# Reading a minibinder's interface with FabZ

A glutamate projects from a helix of FabZ, the 3-hydroxyacyl-[acyl-carrier-protein] dehydratase, bringing a negative charge to a largely nonpolar site. Here an 82-residue minibinder is mutated against that site. All structures are models, and every effect on binding comes from computation rather than experiment.

Target sequence: MINIPDFLSHSFPFLLVEKVISYKKNKYLYASKKIVNNDFFLNIHYPERPIFPGSIILEIIAQSSGLLEFVSNGKLKKNEIYYLYKVNTLNFRSPIIVNNILVIKVFVNRSRNNITKFKGYITVEQKIVCNFYISCVRKFIN

Starting binder: DNILKASFIFASLYVNFIFEALQIIEEYPGDKKKLKKELKKALKEFKKRLKKVLKLFGGKAKSIYKIYEEAGDKVVDYLANN

The predicted pose of the binder on its target:
């Protein structure tokens, strides 16, 4: 298995969690993302208007939660998906704009069977711009 | 049915694919031919998973599906040529 701290200490521009700052298996993942005009994902999503809408924040949450799950419990098996079962909390407190540096912090709140509850928040300049609490499940599909 | 749920699944499949790609790079240092072959194989499997999820959610999820399909192509192009 690849050593996540050694590899992800370098920037990886194809993830919305561009740099992993720190993680602990089954506990937490801290990551960062600088919002730039010619960002790979922003240009794919919004090629004409690089505004940072809430849907991109949801993808950041999905990628960070997924990464923590996969480093903790392994990659997806054949015909297995990682499914968003429930959104208990999702608050967008402040807009995110170009040149913001996001710090994303995801925590395993509870993990039982194939269900994991994540809580976390995103900061810009140490102020919370988004907080969330979600339940995710590994599910096989036919 | 829910576009949000489809988007979450696509994002998680993408992260899983990135994980597989990183493992391939570590397994084949200095063998660019083998690296490229294995990366394209992982990409093909990733696209197969994306398509299967698209069928579950229907055409409403097609734009998000296309985004991740393109992202996968660009990842392999970058990693195989660098």
């Amino acid at each position: 298995m690849i050593n996540i701290p050694d590899f992800l200490s370098h920037s990886f521009p194809f993830l919305l969690v561009e740099k992993v700052i720190s993680y602990k298996k089954n506990k937490y993942l801290y990551a960062s993302k600088k919002i730039v005009n010619n960002d790979f994902f922003l240009n794919i999503h919004y090629p004409e208007r690089p505004i940072f809408p809430g849907s991109i924040i949801l993808e950041i949450i999905a990628q960070s939660s997924g990464l923590l799950e996969f480093v903790s419990n392994g990659k997806l098996k054949k015909n297995e998906i990682y499914y968003l079962y429930k959104v208990n909390t999702l608050n967008f407190r402040s807009p995110i704009i170009v040149n913001n540096i996001l710090v994303i912090k995801v925590f395993v709140n509870r993990s039982r069977n194939n269900i994991t509850k994540f809580k976390g928040y995103i900061t810009v300049e140490q102020k919370i711009v988004c907080n969330f609490y979600i339940s995710c499940v590994r599910k096989f599909i036919n | 049915d829910n576009i949000l749920k489809a988007s979450f699944i696509f994002a998680s499949l993408y992260v899983n694919f990135i994980f597989e790609a990183l493992q391939i790079i570590e397994e084949y240092p200095g063998d660019k031919k083998k690296l490229k072959k294995e990366l394209k194989k992982a990409l093909k499997e990733f696209k197969k998973r994306l398509k299967k999820v698209l069928k579950l959610f229907g055409g409403k999820a097609k734009s998000i599906y296309k985004i991740y399909e393109e992202a996968g192509d660009k990842v392999v192009d970058y990693l195989a040529n660098n």

The glutamate is target E59. Binder helix 1 lies along its helix and a strand containing target Y82 and L84. Helix 2 reaches the target's C-terminus, and helix 3 meets the loops around target F14 and F41. Mutations always refer to the binder, and each variant is compared with the parent, the best design so far.

## 1. F8I

F8I is predicted to be damaging. In helix 1, the phenylalanine fills a pocket formed by target A62, Y82, L84, I134 and C136. Isoleucine keeps only L84 and picks up L58, probably because it is too short to reach inside.

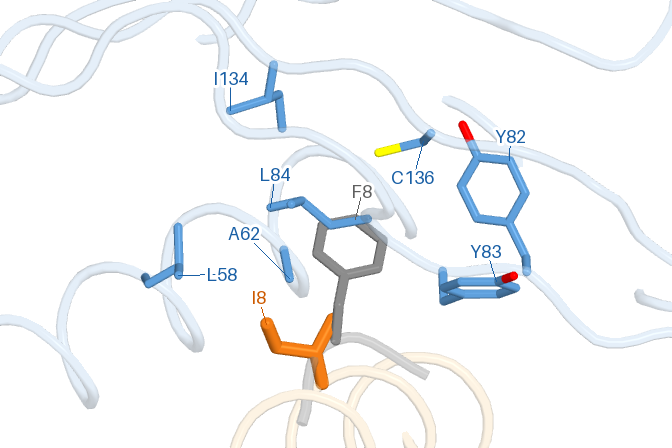
F8I near target A62, Y82, L84, I134 and C136, with the old side chain gray, the new one orange and target residues blue. Each close-up shows one of several predicted models, with close polar atoms joined by dashes; the text goes by what most predictions agree on, which may be fewer bonds.

## 2. E20K

E20K makes a poorer predicted binder. The helix 1 glutamate only grazes target K75, and lysine finds no lasting partner. Repulsion between the two lysines is a plausible cause.

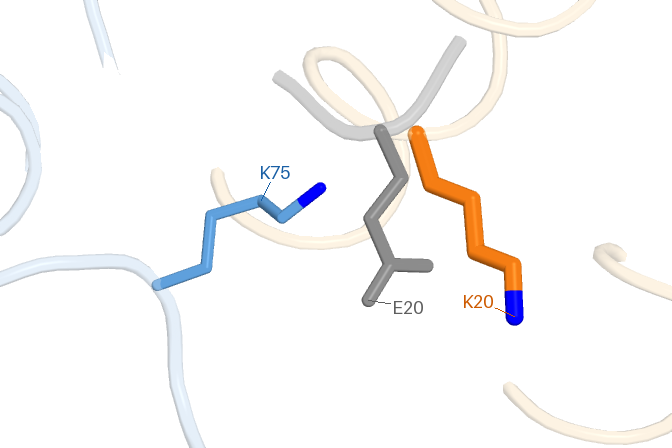
E20K beside target K75.

## 3. I67M

I67M is predicted to be tolerated, and the parent stays. This helix 3 position still touches target F41 and I44 while exchanging H45 for E59, apparently an even trade.

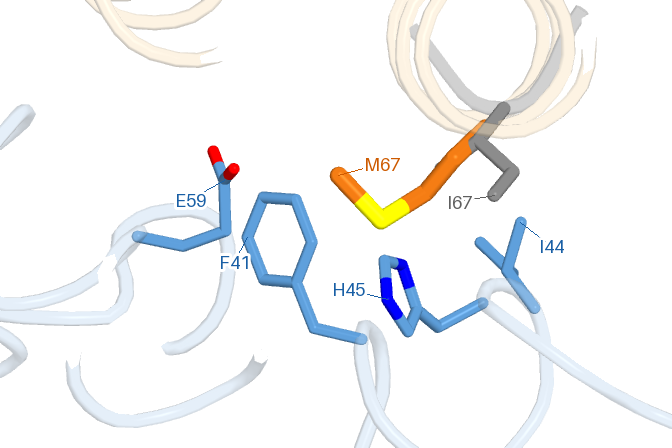
I67M among target F41, I44, H45 and E59.

## 4. S7T

S7T is predicted to be advantageous and becomes the parent. Serine's hydrogen bond to target E59 gives way to packing, which threonine's extra methyl group may favor. Binder Y68 also gains a hydrogen bond to target Q63, and binder K5 switches its bond from target Y83 to the L84 backbone, so the benefit may be partly indirect.

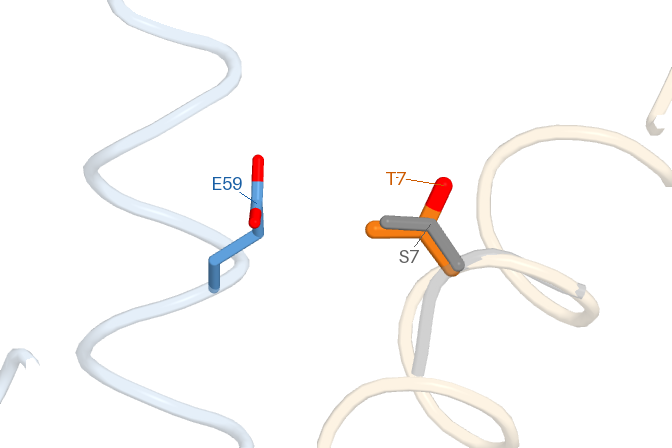
S7T beside target E59.

## 5. N16Q

N16Q is predicted to destabilize the complex severely. Both amides pack against target F70 and L76 and hydrogen-bond to the L76 backbone, and glutamine adds K75. However, binder F8 loses target Y82 and binder F19 loses target F70, suggesting that the longer side chain nudges helix 1 out of place.

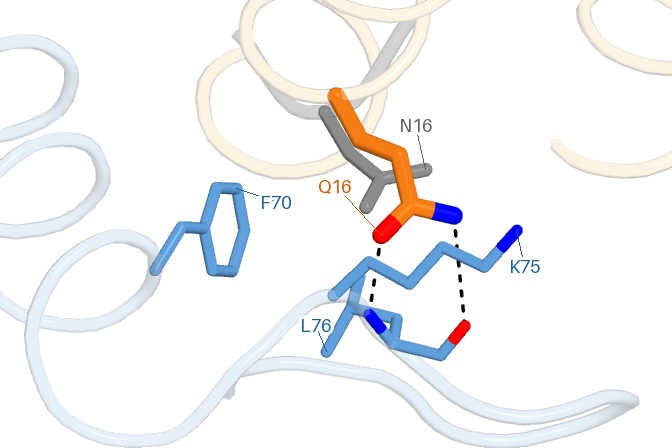
N16Q with target F70, K75 and L76.

## 6. E20A+I67V

E20A+I67V leaves predicted binding essentially unchanged and is not kept. Alanine mostly gives up the glutamate's contact with target K75, while valine preserves packing on target I44 and H45. The earlier E20K penalty therefore seems to reflect the added lysine more than the missing acid.

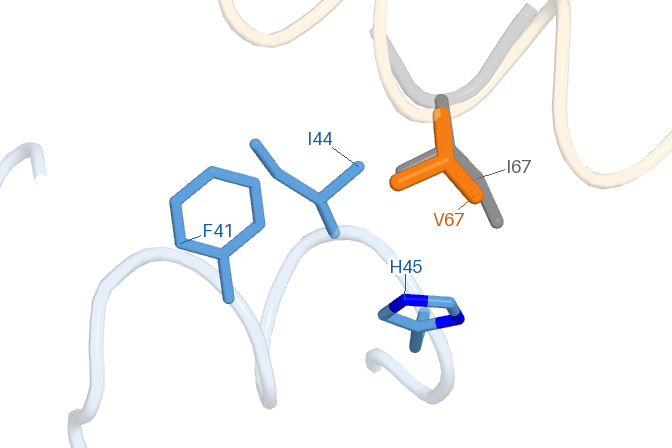
I67V near target F41, I44 and H45.

## 7. A11H

A11H gives a much poorer predicted binder. Alanine sits lightly against target E59, A62 and Q63. Histidine hydrogen-bonds to Q63, but binder L4 loses target L58 and L84, as though the ring were prying up the start of helix 1.

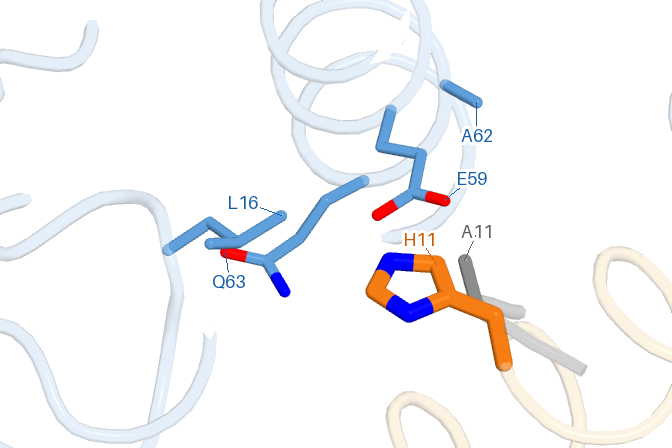
A11H facing target E59, A62 and Q63.

## 8. K5R

K5R is predicted to be neutral, so lysine stays. Both long, basic side chains lie against target Y83 and bond to the target L84 backbone. Arginine's additional hydrogen bond to Y83 brings no evident benefit.

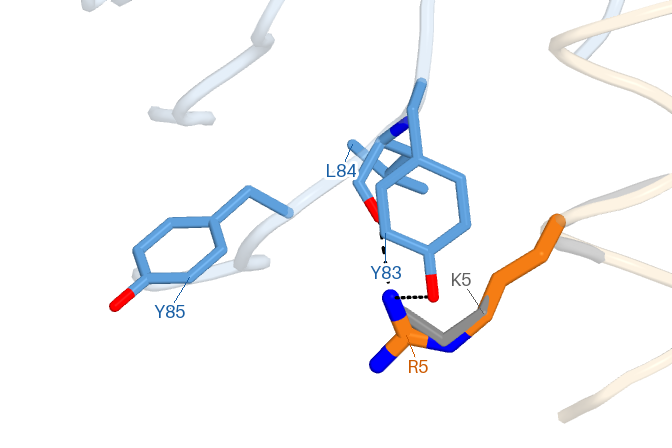
K5R beside target Y83, L84 and Y85.

## 9. E20K+Y68Q

E20K+Y68Q is predicted to be highly damaging. In helix 3, the tyrosine packs on target F41 and E59 and hydrogen-bonds to E59 and Q63. Glutamine replaces all this with a bond to target H45. E20K, which again hardly engages target K75, was unfavorable alone in an earlier parent, so the tyrosine's loss probably explains only part of the drop.

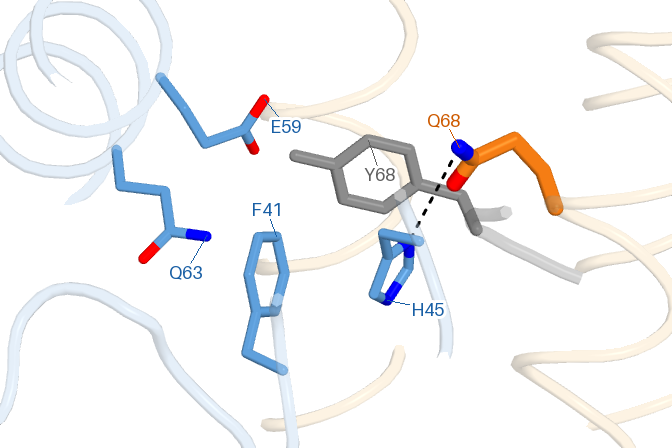
Y68Q among target F41, H45, E59 and Q63.

## 10. L22M+I25V+R49S

L22M+I25V+R49S is predicted to be tolerated, without displacing the parent. Methionine keeps leucine's contacts with target F7 and F12 but loses P5. Position 25 has no steady partner either way, and serine gives up arginine's hydrogen bond to the target K77 backbone. These peripheral positions appear forgiving.

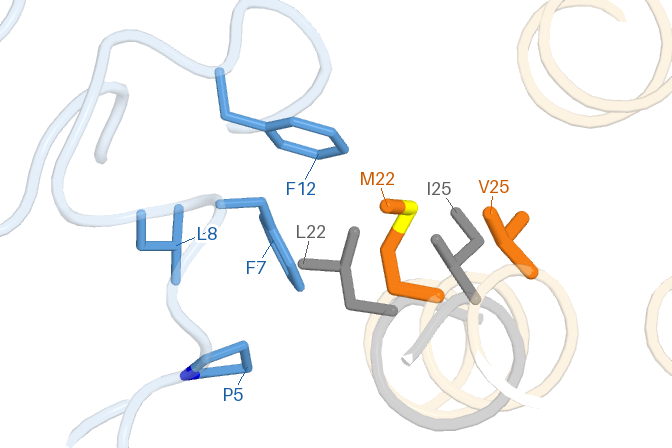
L22M and I25V, shown with target P5, F7, L8 and F12.

## 11. F8Y+N16M+F19S

F8Y+N16M+F19S is predicted to destabilize the complex greatly. The model cannot place this binder reliably, so its contacts cannot be interpreted. Chemically, the mutations add a hydroxyl to the pocket-filling ring, remove the amide that bonds to target L76, and strip away a ring that covers target L67 and F70. Their shares of the loss are unknown.

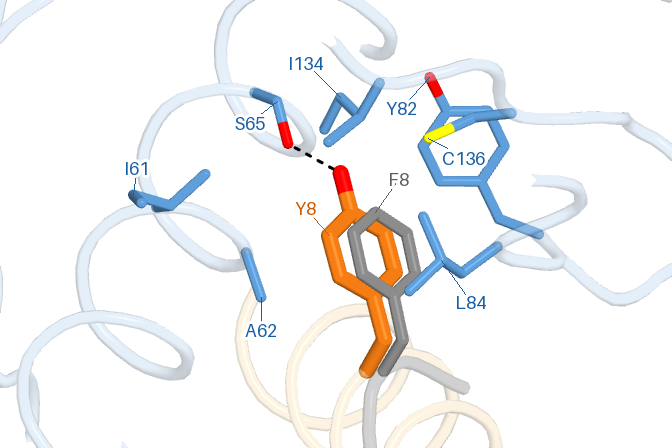
F8Y with target A62, Y82, L84, I134 and C136.

## 12. F8Q+Q23S+I25L

F8Q+Q23S+I25L is a far poorer predicted binder. Glutamine at position 8 merely brushes target E59, Y82 and L84, and binder L4 loses its packing as well. Positions 23 and 25 had little or no contact to lose, making the vacated nonpolar pocket the likeliest cause.

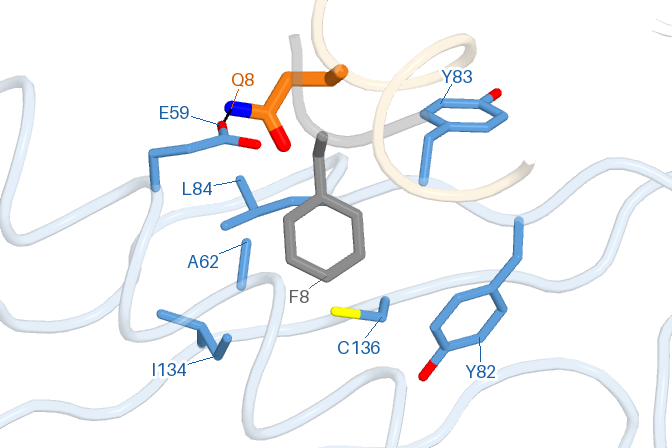
F8Q near target E59, A62, Y82 and L84.

## 13. S12V+Q23E

S12V+Q23E is predicted to stabilize the complex, and both mutations carry forward. Valine gives up serine's hydrogen bond to the target Y82 backbone but extends its packing from Y82 to target A62, G66 and F70. Glutamate turns a glancing contact with target K75 into a salt bridge. Either change could supply the gain.

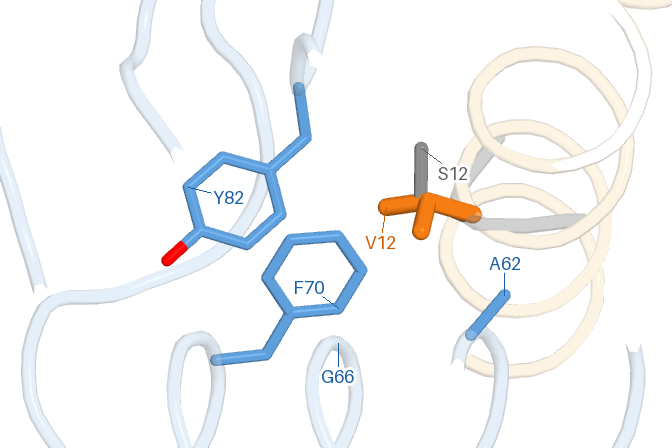
S12V against target A62, G66, F70 and Y82.

## 14. F8P+E26D+K52H

For F8P+E26D+K52H, the prediction is severe damage. The binder shifts on the target, and proline, which tends to disrupt helices, touches only target L58 and L84. In helix 2, histidine keeps target I141 but loses lysine's hold on N79 and N142. Position 26 has no steady contact before or after. The emptied pocket is again a suspect, though it is not isolated here.

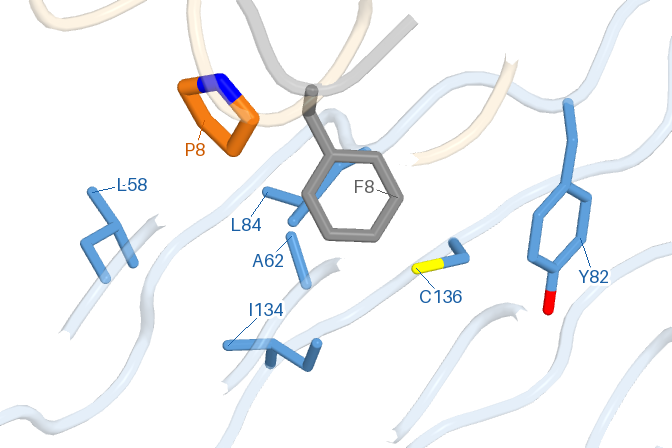
F8P near target L58, A62, Y82, L84, I134 and C136.

## 15. L56K+Y78N

L56K+Y78N is predicted to destabilize the complex. Lysine abandons leucine's contact with target I141. In helix 3, asparagine trades tyrosine's packing on target F14 for hydrogen bonds to the backbone of target H10 and S11. These polar bonds seem not to repay the lost nonpolar contacts.

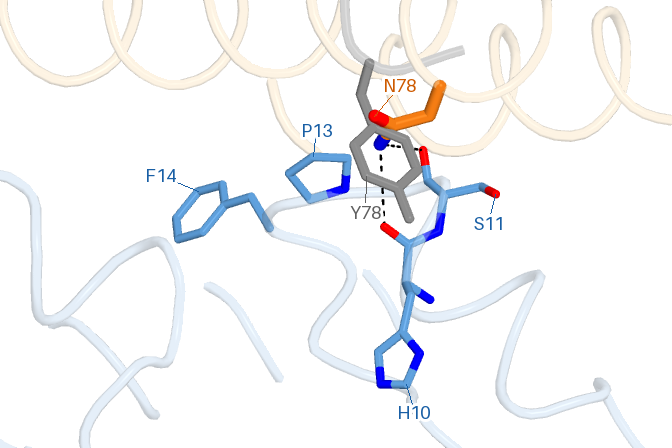
Y78N beside target H10, S11, P13 and F14.

## 16. V12S+F19L+I67R

V12S+F19L+I67R is a better predicted binder and becomes the parent. The restored serine regains its bond to the target Y82 backbone. Leucine keeps target L67, F70 and K75 while swapping F7 for I2. Arginine retains target I44 and adds a hydrogen bond to the target L42 backbone and a salt bridge with target E59. That charge pairing is an attractive explanation, but no variant tests it alone.

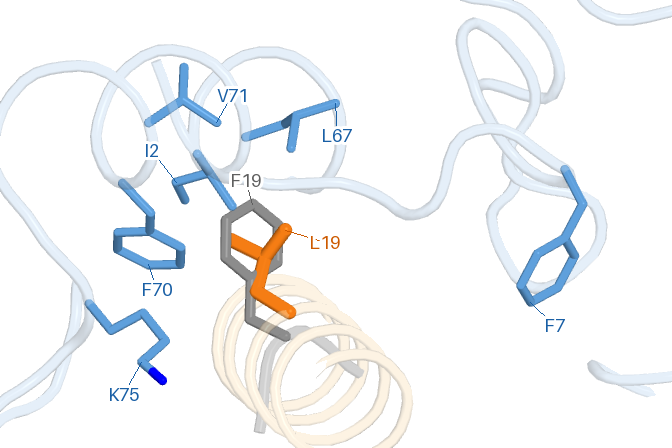
F19L among target I2, F7, L67, F70, V71 and K75.

## 17. V15L+L56M

V15L+L56M is predicted to be strongly damaging. Leucine adds target F7 and G66 to valine's partners, target Q63, L67 and F70, yet binder K5 and T7 lose contacts farther along helix 1. Crowding may be responsible, although methionine also loosens the contact with target I141.

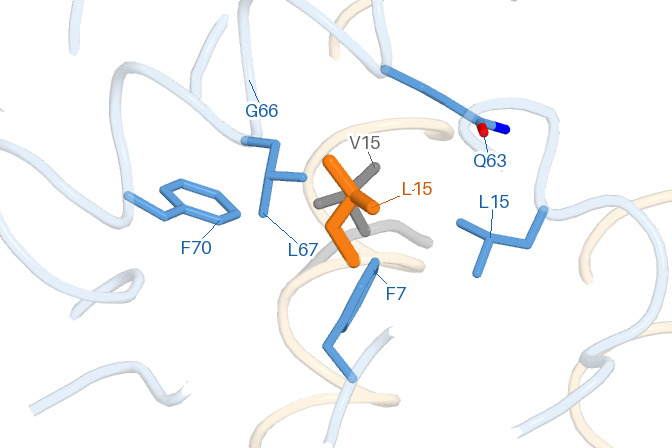
V15L against target F7, Q63, G66, L67 and F70.

## 18. L13I+Y68I+Y78K

Predicted binding is poorer with L13I+Y68I+Y78K. Position 13 only skims the target in either form, and lysine at 78 keeps target F14 while exchanging F41 for F40. Isoleucine at 68 touches target H45 but cannot reproduce tyrosine's hydrogen bonds to target E59 and Q63. As with Y68Q, their loss is a plausible contributor.

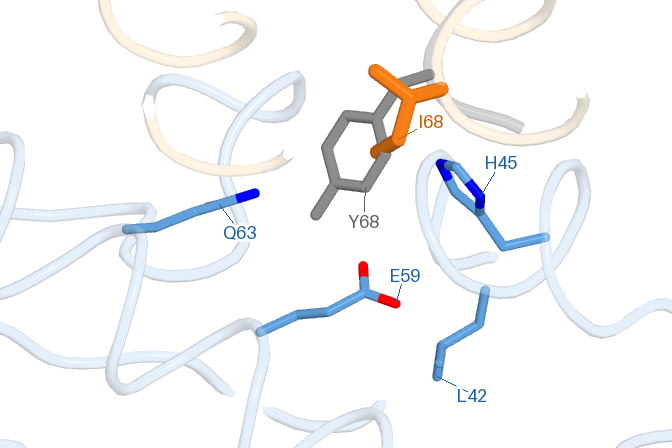
Y68I near target L42, H45, E59 and Q63.

## 19. V53A

V53A is predicted to make little difference and is not retained. The helix 2 valine only brushes target I81 and I141, so alanine has little to give up.

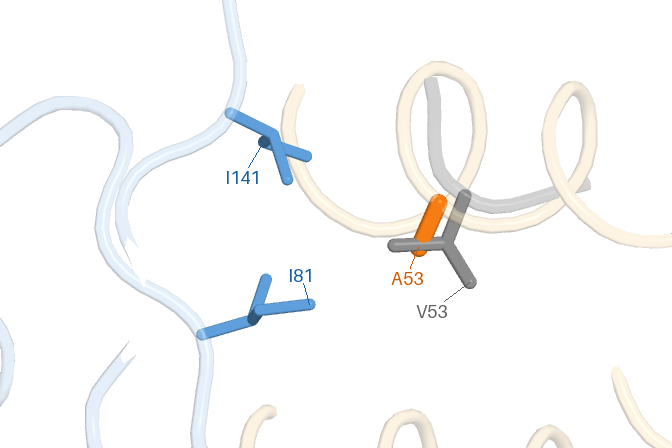
V53A near target I81 and I141.

## What FabZ favors

The best design comes from variant 16 and carries S7T+F19L+Q23E+I67R, with position 12 back to serine. It is a far better predicted binder than the starting design, and its interface is modelled with confidence.

Final binder: DNILKATFIFASLYVNFILEALEIIEEYPGDKKKLKKELKKALKEFKKRLKKVLKLFGGKAKSIYKRYEEAGDKVVDYLANN

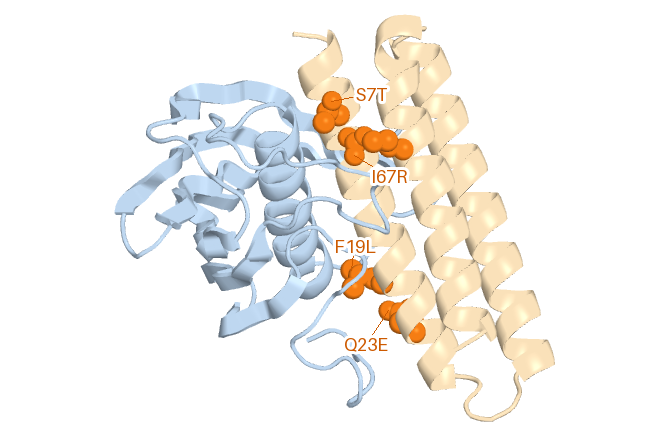
The final complex, with the target pale blue, the binder pale orange and side chains that differ from the start as orange spheres.

The predictions favor a closely seated helix 1, with binder F8 in the pocket between target A62, Y82, L84, I134 and C136. Around it, they favor compact side chains: threonine at 7, alanine at 11, serine or valine at 12, probably valine at 15, and asparagine at 16 to bond with the target L76 backbone. Leucine or phenylalanine at 19 covers target L67 and F70, and either lysine or arginine suits position 5.

The preferred design also pairs charges, binder E23 with target K75 and binder R67 with target E59, while binder Y68 bonds to target E59 and Q63. Binder L56 and Y78 supply packing on target I141 and F14. Support for these choices comes from combined mutations and is less direct.

The predictions argue against replacing F8, adding bulk at positions 11 and 16 and perhaps 15, or placing lysine at 20 near target K75. A new contact appears to be worth little if it unseats the rest of the helix.